Reading side chains at a nanobody interface

The target is a polymerase beta nucleotidyltransferase domain-containing protein from Spirochaetota, possibly just one domain of it.

Target sequence: MDIDISRVREFLREKQARRRSRLEERLKQAQEDAGRIIEHFGRRYSPRRIYQWGSLVETRNFSEISDIDIGVEGLSGPEQYFAMLGDAMSMTRFPVDLLELDKLGAETADHIRRRGRLVYERPAAG

Starting nanobody: QVQLQESGGGLVQAGGSLRVSCAASGRLNKNTFMAWFRQAPGKEREFLAAMSRYDQIWYGDSVRGRFTISRDYAKNSVDLQLDGLRPEDTAVYYCAAFTLLRRGGGVDLEEYWGQGTQVTVSS

Predicted complex (target, then binder):
């Protein structure tokens, strides 16, 4: 059985290049969706802060199964949380993780704040 | 399909404590929230507490500091500890599960309810 190692390497490179291209397009789409969601949250709900975190921030970790990960602070109650989650789910086909940071354990919330990026902060009351 | 079973209700003297538990079975997803409500005769159903799969916790205003929601990993249940009970806390206590799902061009809320467990607080 004769195996052409250079042909095998070329096939694997081509397959990996196509996967990388599909992931880059998927990442771009997820980032665009996340941006629209964050803008919508700020405009409609005026939370105190919004963080983006996870593989849309640390993009070397992005994969075919990655979620849009958003943390928020300063909601008025669970009804607003559900409304925001519903809005986000309707604005993207990507899975959405929406976490209200002030409703989590302190260690978990602090981790998200440190690893995430602050992308919205409510203007100070005058 | 989600099935909910409450337990732990009963009769207790004023000032006493009870723990009500909710076991859930069936198909749960990351967007499923477990909640406790109660309904006294002649009153509307009242929100008490909710917990997400990520252990985010919400409490209703009327039970601040007296009731505690928690997850019991050994029993795989979501529990509500009822402390400092008063006759006004007499009600049927309901477990609920809420799941957001994409359907059609929108997002629907599916809700599942247990049968309720009676808590009666005597003076």

The target's site spans a largely hydrophobic helical face (Pro78, Tyr81, Phe82, Leu85, Met89), a strand from Val96 to Glu100, and nearby loops bearing Asp67 and Lys103. Numbering is sequential along each chain. All structures and outcomes here are computed, and none has experimental confirmation. Each candidate makes swaps in the binder and is compared with the incumbent, the best design so far.

What do K30R and F33P in CDR1 do together with Y54R in CDR2? Prediction: affinity decreases sharply, and no reliable binding arrangement emerges. In the incumbent, Lys30 forms salt bridges with target Asp67 and Asp97, Phe33 lies against the helix, and Tyr54 hydrogen-bonds to Asp97. Losing both aromatic rings may matter, but the swaps cannot be judged separately.

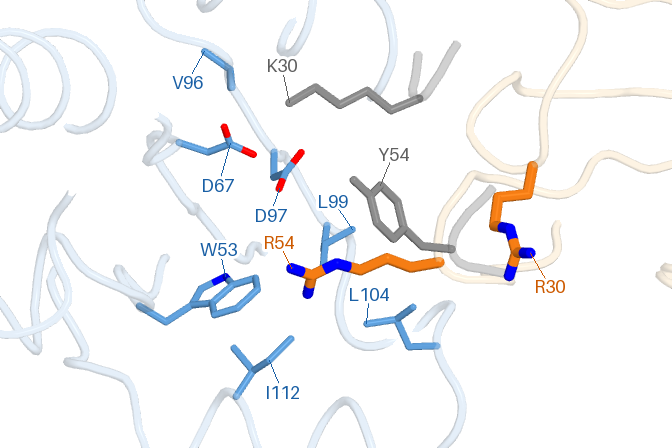
Y54R and K30R laid onto the incumbent's pose near target Asp67, Asp97 and Leu99, with old side chains gray, new ones orange and target residues blue. Dashes in these pictures mark polar contacts in a single prediction; the text goes by what most predictions agree on, which may be fewer bonds.

What follows from V107P in CDR3? Prediction: the effect is strongly negative, and the binder's placement becomes uncertain. Val107 rests against target Met89 and Ser90. Proline is also nonpolar, but it restricts the backbone and may distort the loop.

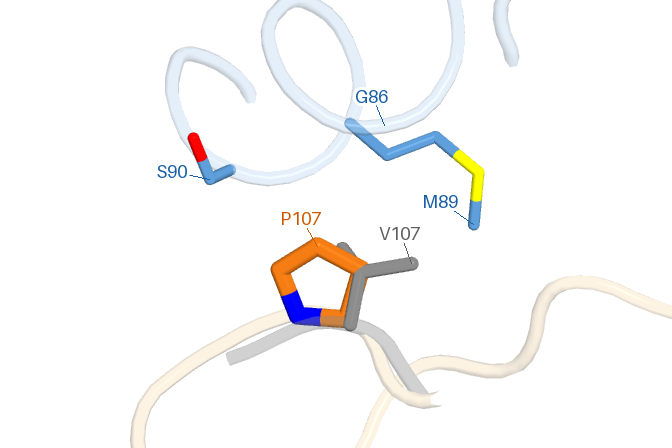
V107P beside target Gly86, Met89 and Ser90.

How does N31I in CDR1 combine with L100Y in CDR3? Prediction: affinity decreases. Asn31 only grazes the target, and Ile31 makes no lasting contact. Tyr100 keeps leucine's contacts with target Leu85 and Met89, reaches Gly86 and hydrogen-bonds to the Phe82 backbone. However, binder Lys30 loses its salt bridges and Phe33 leaves target Leu85, so a local gain seems to cost more elsewhere.

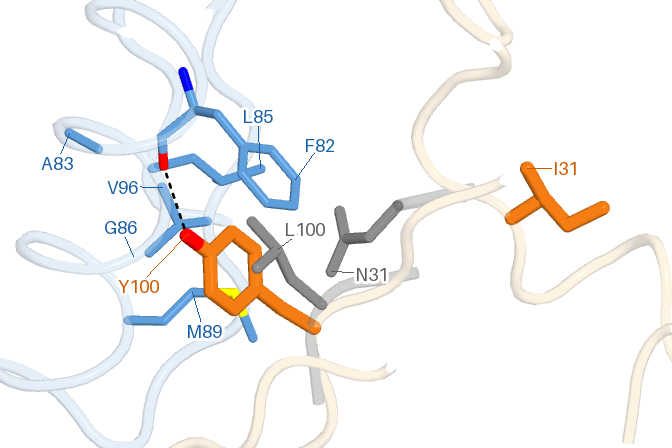
L100Y and N31I near target Phe82, Leu85 and Met89.

What about Q56K with I57V, both in CDR2? Prediction: affinity decreases greatly, with no dependable pose. Gln56 hydrogen-bonds to target Tyr81 and the Glu100 backbone, while Ile57 bonds backbone to backbone with Lys103. Valine retains that backbone, whereas lysine cannot accept hydrogen bonds as glutamine does, making Q56K the likelier, though unproven, cause.

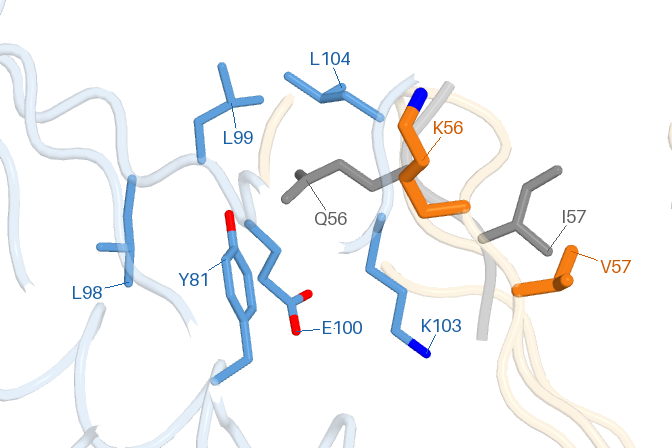
Q56K and I57V near target Tyr81, Glu100 and Lys103.

How do Y54R, L100T and R102Y fare together? Prediction: the effect is heavily negative, and the complex is left unresolved. The swaps remove the binder's ring beside target Leu99, its leucine against Leu85 and Met89, and its CDR3 arginine, which bonds to the backbone of Met89, Thr92 and Phe94. Any of these losses could contribute.

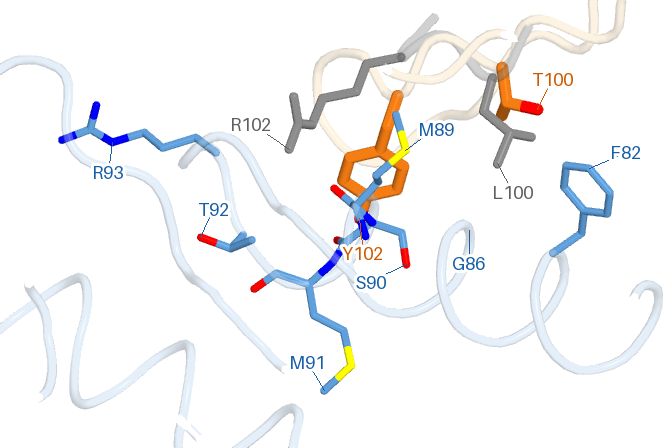
R102Y and L100T laid onto the incumbent's pose near target Phe82, Met89 and Thr92.

What happens with Q56E and L100F? Prediction: affinity decreases steeply, leaving no trustworthy pose. Glutamate lacks the amide donor of Gln56 and would bring negative charge near target Glu100. Phenylalanine keeps binder position 100 hydrophobic but enlarges it. This candidate cannot separate their effects.

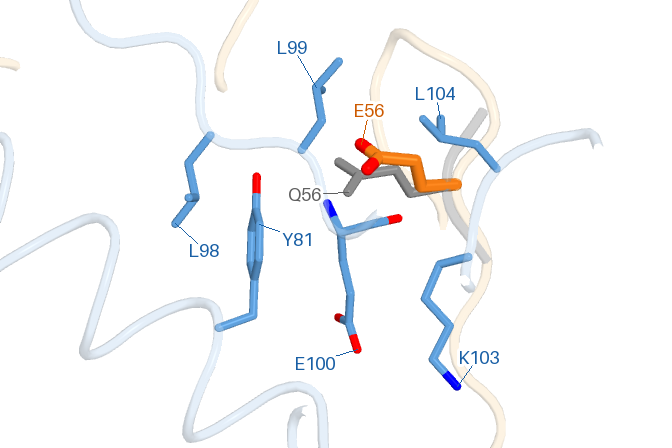
Q56E laid onto the incumbent's pose near target Tyr81, Glu100 and Lys103.

What does I57V do alongside W58F in CDR2? Prediction: the effect is negative and large, with the docking uncertain. Trp58 contacts target Pro78, Tyr81 and Lys103 and hydrogen-bonds to Glu100. Phenylalanine is smaller and lacks the indole NH, a plausible explanation, although valine may contribute.

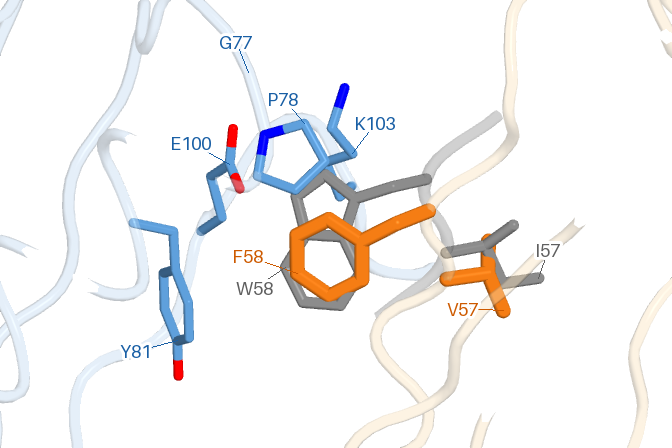
W58F and I57V near target Pro78, Tyr81 and Glu100.

What results from Y54W, I57V and L100T? Prediction: affinity decreases markedly, and no clear arrangement forms. Tryptophan lacks the Tyr54 hydroxyl available to target Asp97, and threonine offers Leu85 and Met89 less nonpolar surface than leucine does. The responsible swap remains unknown.

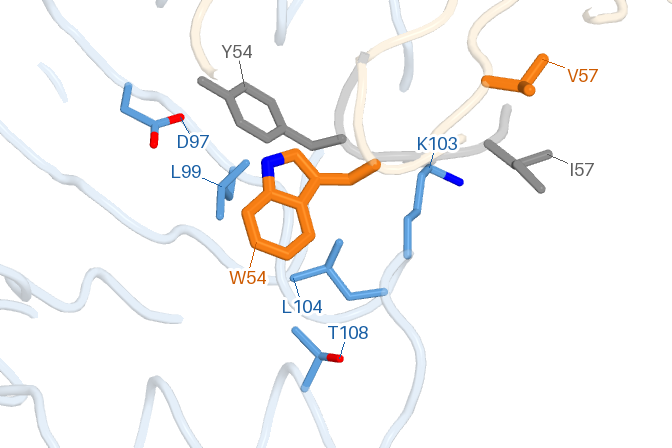
Y54W and I57V near target Asp97, Leu99 and Lys103.

How does R102H fare alone? Prediction: affinity decreases sharply, without a credible pose. Arg102 reaches the backbone of target Met89, Thr92 and Phe94. Histidine is shorter and usually neutral, so it probably cannot replace a guanidinium group donating to backbone carbonyls.

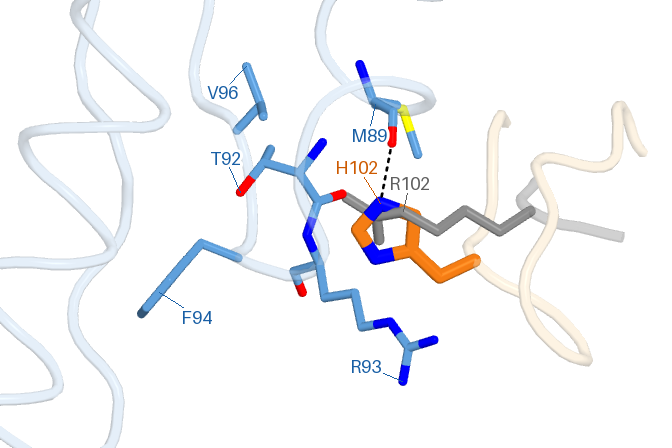
R102H beside target Met89, Thr92 and Phe94.

What comes of Q56L with W58Q? Prediction: the effect is strongly negative, and the binder finds no settled position. Leucine's side chain cannot make the hydrogen bonds of Gln56, and glutamine lacks the broad ring that Trp58 sets against target Pro78 and Tyr81. Either loss might suffice.

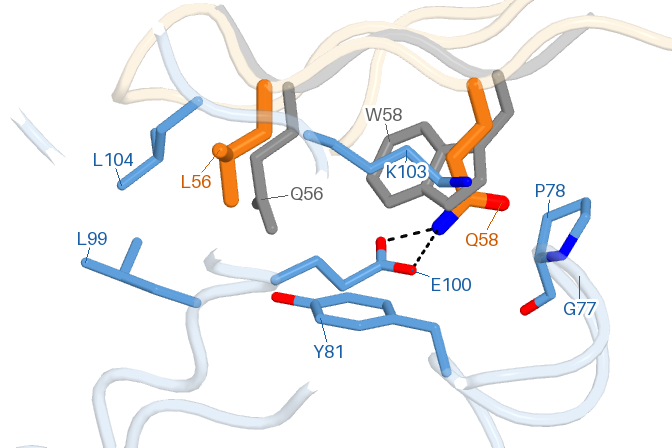
Q56L and W58Q near target Pro78, Tyr81 and Glu100.

What does L100V do alone? Prediction: affinity decreases. Val100 still touches target Leu85 and Met89, and binder Val107 additionally reaches Gly86. The contacts do not explain the decline, though the shorter side chain may fit less snugly.

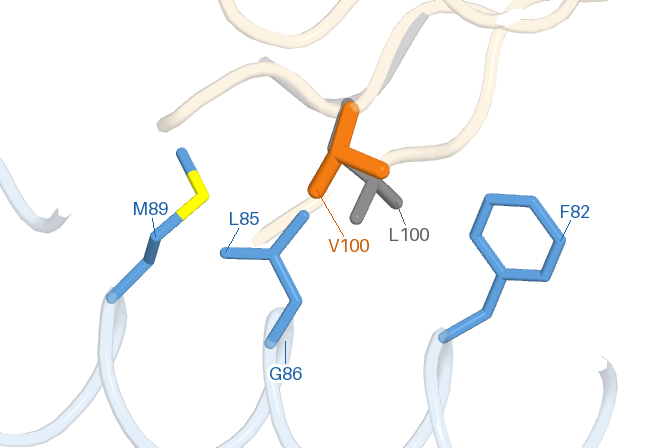
L100V beside target Leu85, Gly86 and Met89.

What about Q56Y paired with W58L? Prediction: affinity decreases greatly, and the geometry is in doubt. Tyrosine puts a bulky ring where Gln56 fits among target Tyr81, Leu99 and Leu104, while leucine gives up the Trp58 bond to Glu100. Both crowding and lost bonding are possible causes.

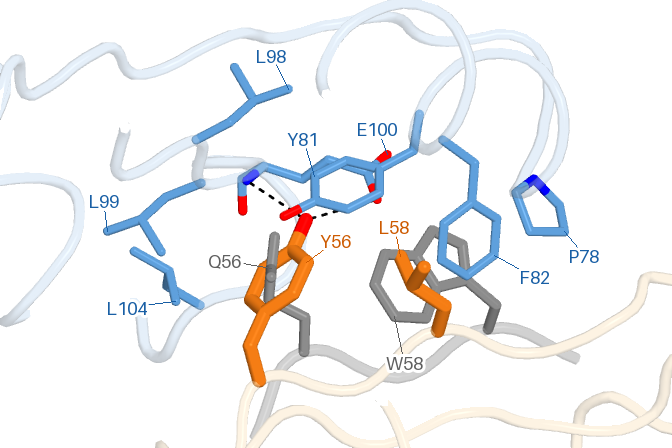
Q56Y and W58L near target Tyr81, Leu99 and Glu100.

How does N31Y fare alone? Prediction: affinity increases, and this candidate becomes the incumbent. Where asparagine merely brushes the target, Tyr31 lies against Leu85 and Met89 and hydrogen-bonds to the Val96 backbone. Its ring appears to cover the nonpolar patch while its hydroxyl reaches the strand.

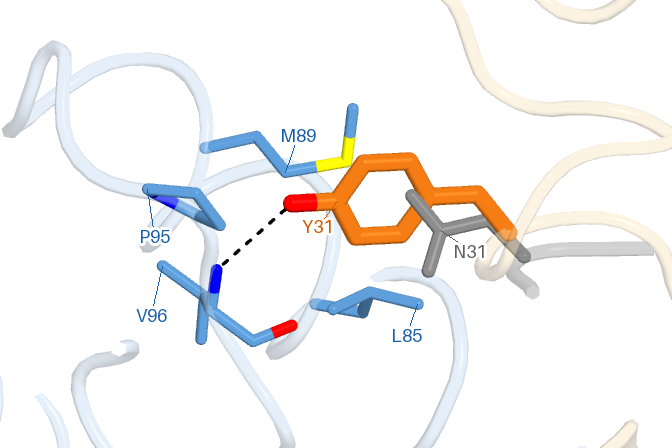
N31Y beside target Leu85, Met89 and Val96.

What does Y31T then do? Prediction: the effect is negative, so tyrosine stays. Thr31 touches target Met89 but loses Leu85 and the Val96 bond. A hydroxyl on a short side chain apparently lacks the reach.

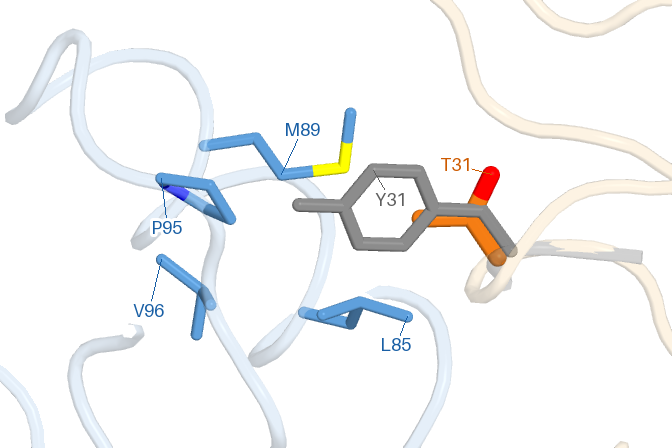
Y31T beside target Leu85, Met89 and Val96.

What happens when K30R accompanies L100F? Prediction: affinity increases, and both swaps join the incumbent. Arg30 preserves the salt bridges to target Asp67 and Asp97 and adds contact with Pro95. Phe100 keeps Leu85 and Met89 and reaches Phe82. Both plausibly extend contact while keeping suitable chemistry, but neither earns sole credit. Their earlier appearances in poor candidates show how partner swaps can mask a workable change.

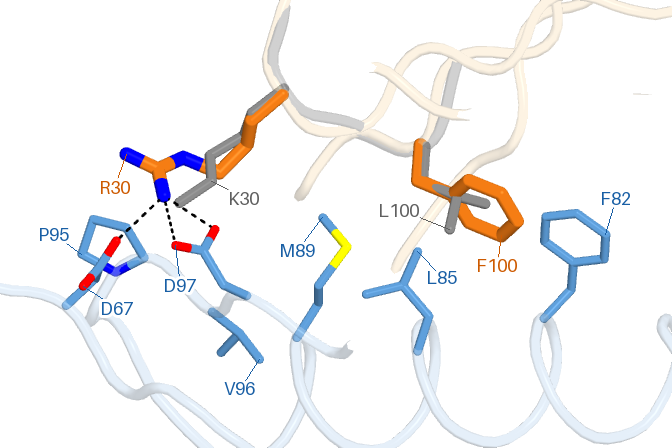
K30R and L100F near target Asp67, Phe82, Pro95 and Asp97.

How do F33L in CDR1, S52A in CDR2 and T99V in CDR3 combine? Prediction: the effect is positive, and all three carry forward. Leu33 keeps target Phe82 but gives up Tyr81 and Leu85. Ala52 now meets Tyr81 and Val99 skims Phe82, where neither predecessor made steady contact. Binder Arg53 gains a salt bridge to target Asp97, Phe47 meets Pro78 and Trp58 reaches Gly77, while Arg30 leaves Pro95 and Phe100 leaves Leu85. Together, the swaps may let the binder seat differently.

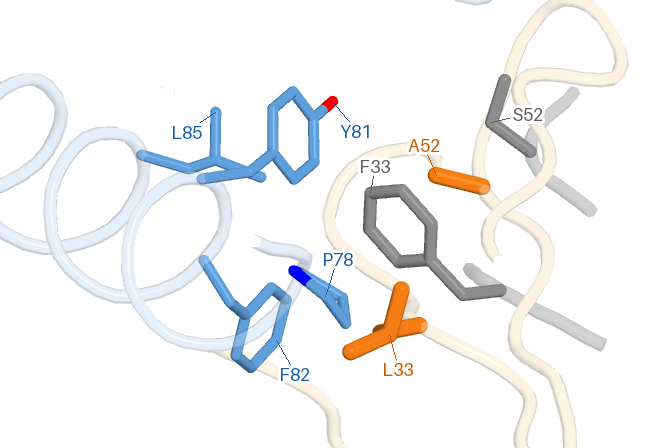
F33L and S52A near target Tyr81, Phe82 and Leu85.

What follows from R53F, Y54W and I57V in CDR2? Prediction: affinity is essentially unchanged, and the incumbent stays. Phe53 trades the salt bridge to target Asp97 for simple contact. Trp54 loses the Asp97 hydrogen bond, keeps Leu99 and reaches target Trp53 and Thr108. Val57 bonds to the Lys103 backbone, which Ile57 now scarcely reaches. Gains may offset losses, and Y54W and I57V are evidently tolerable in this setting.

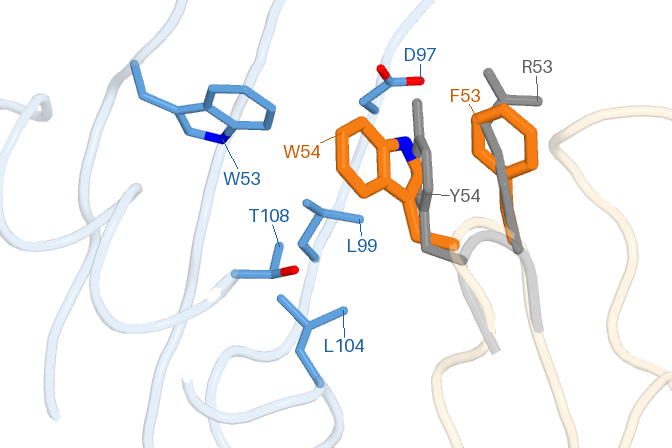
Y54W and R53F near target Trp53, Asp97, Leu99 and Thr108.

What does F100L do with D108S in CDR3? Prediction: the effect is about neutral, so neither swap is kept. Leu100 retains target Phe82, Gly86 and Met89 and adds Leu85, while binder Arg102 no longer lies against Met89. Binder position 108 makes no steady contact either way. Leucine seems to serve about as well as phenylalanine here.

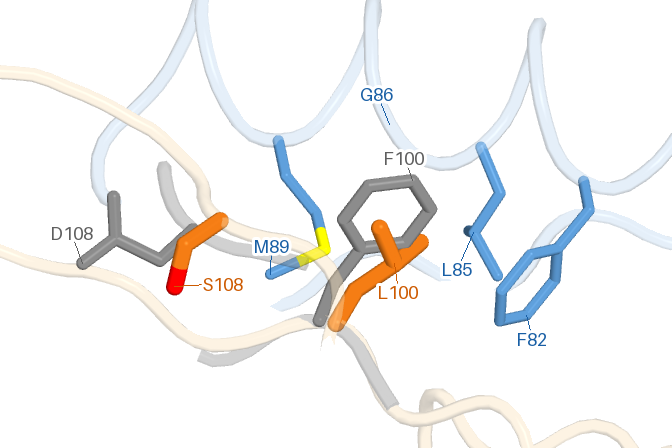
F100L and D108S with target Phe82, Leu85 and Met89.

The best design overall carries K30R, N31Y, F33L, S52A, T99V and L100F. Its predicted affinity is far higher than the starting nanobody's, and its interface is modelled with confidence.

Final nanobody: QVQLQESGGGLVQAGGSLRVSCAASGRLNRYTLMAWFRQAPGKEREFLAAMARYDQIWYGDSVRGRFTISRDYAKNSVDLQLDGLRPEDTAVYYCAAFVFLRRGGGVDLEEYWGQGTQVTVSS

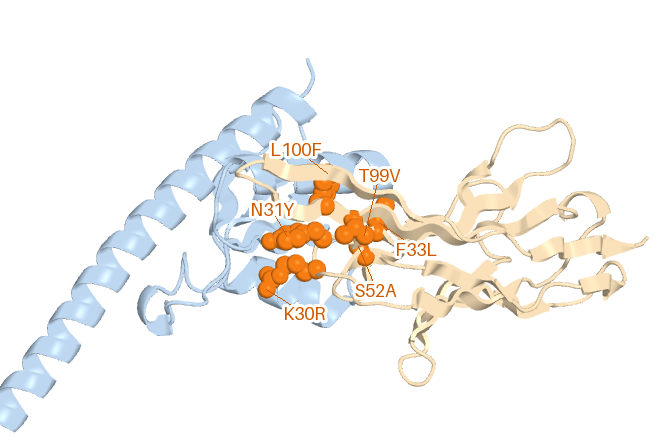
The final complex, with the target pale blue, the binder pale orange and side chains that differ from the start as orange spheres.

The predictions favor a binder that covers the target's hydrophobic helix and makes polar bonds around it. Tyrosine at binder position 31 is the clearest individual gain, spanning target Leu85, Met89 and the Val96 backbone. Binder position 100 suits leucine or phenylalanine, while Leu33, Ala52 and Val99 are favored as a group near target Tyr81 and Phe82. Positive charge at binder position 30 complements target Asp67 and Asp97, whereas the Asp97 bonds from binder Arg53 and Tyr54 appear replaceable.

The predictions also favor keeping binder Arg102 for the target backbone around Met89 and Thr92, and Val107 against Met89 and Ser90. Binder Gln56 and Trp58, which engage target Tyr81 and Glu100, look worth preserving: every candidate altering either fares far worse, though none changes one alone. In the binder, the predictions argue against histidine at 102, proline at 107, shortening 31 to threonine or 100 to valine, and any new contact that costs the salt bridges at 30.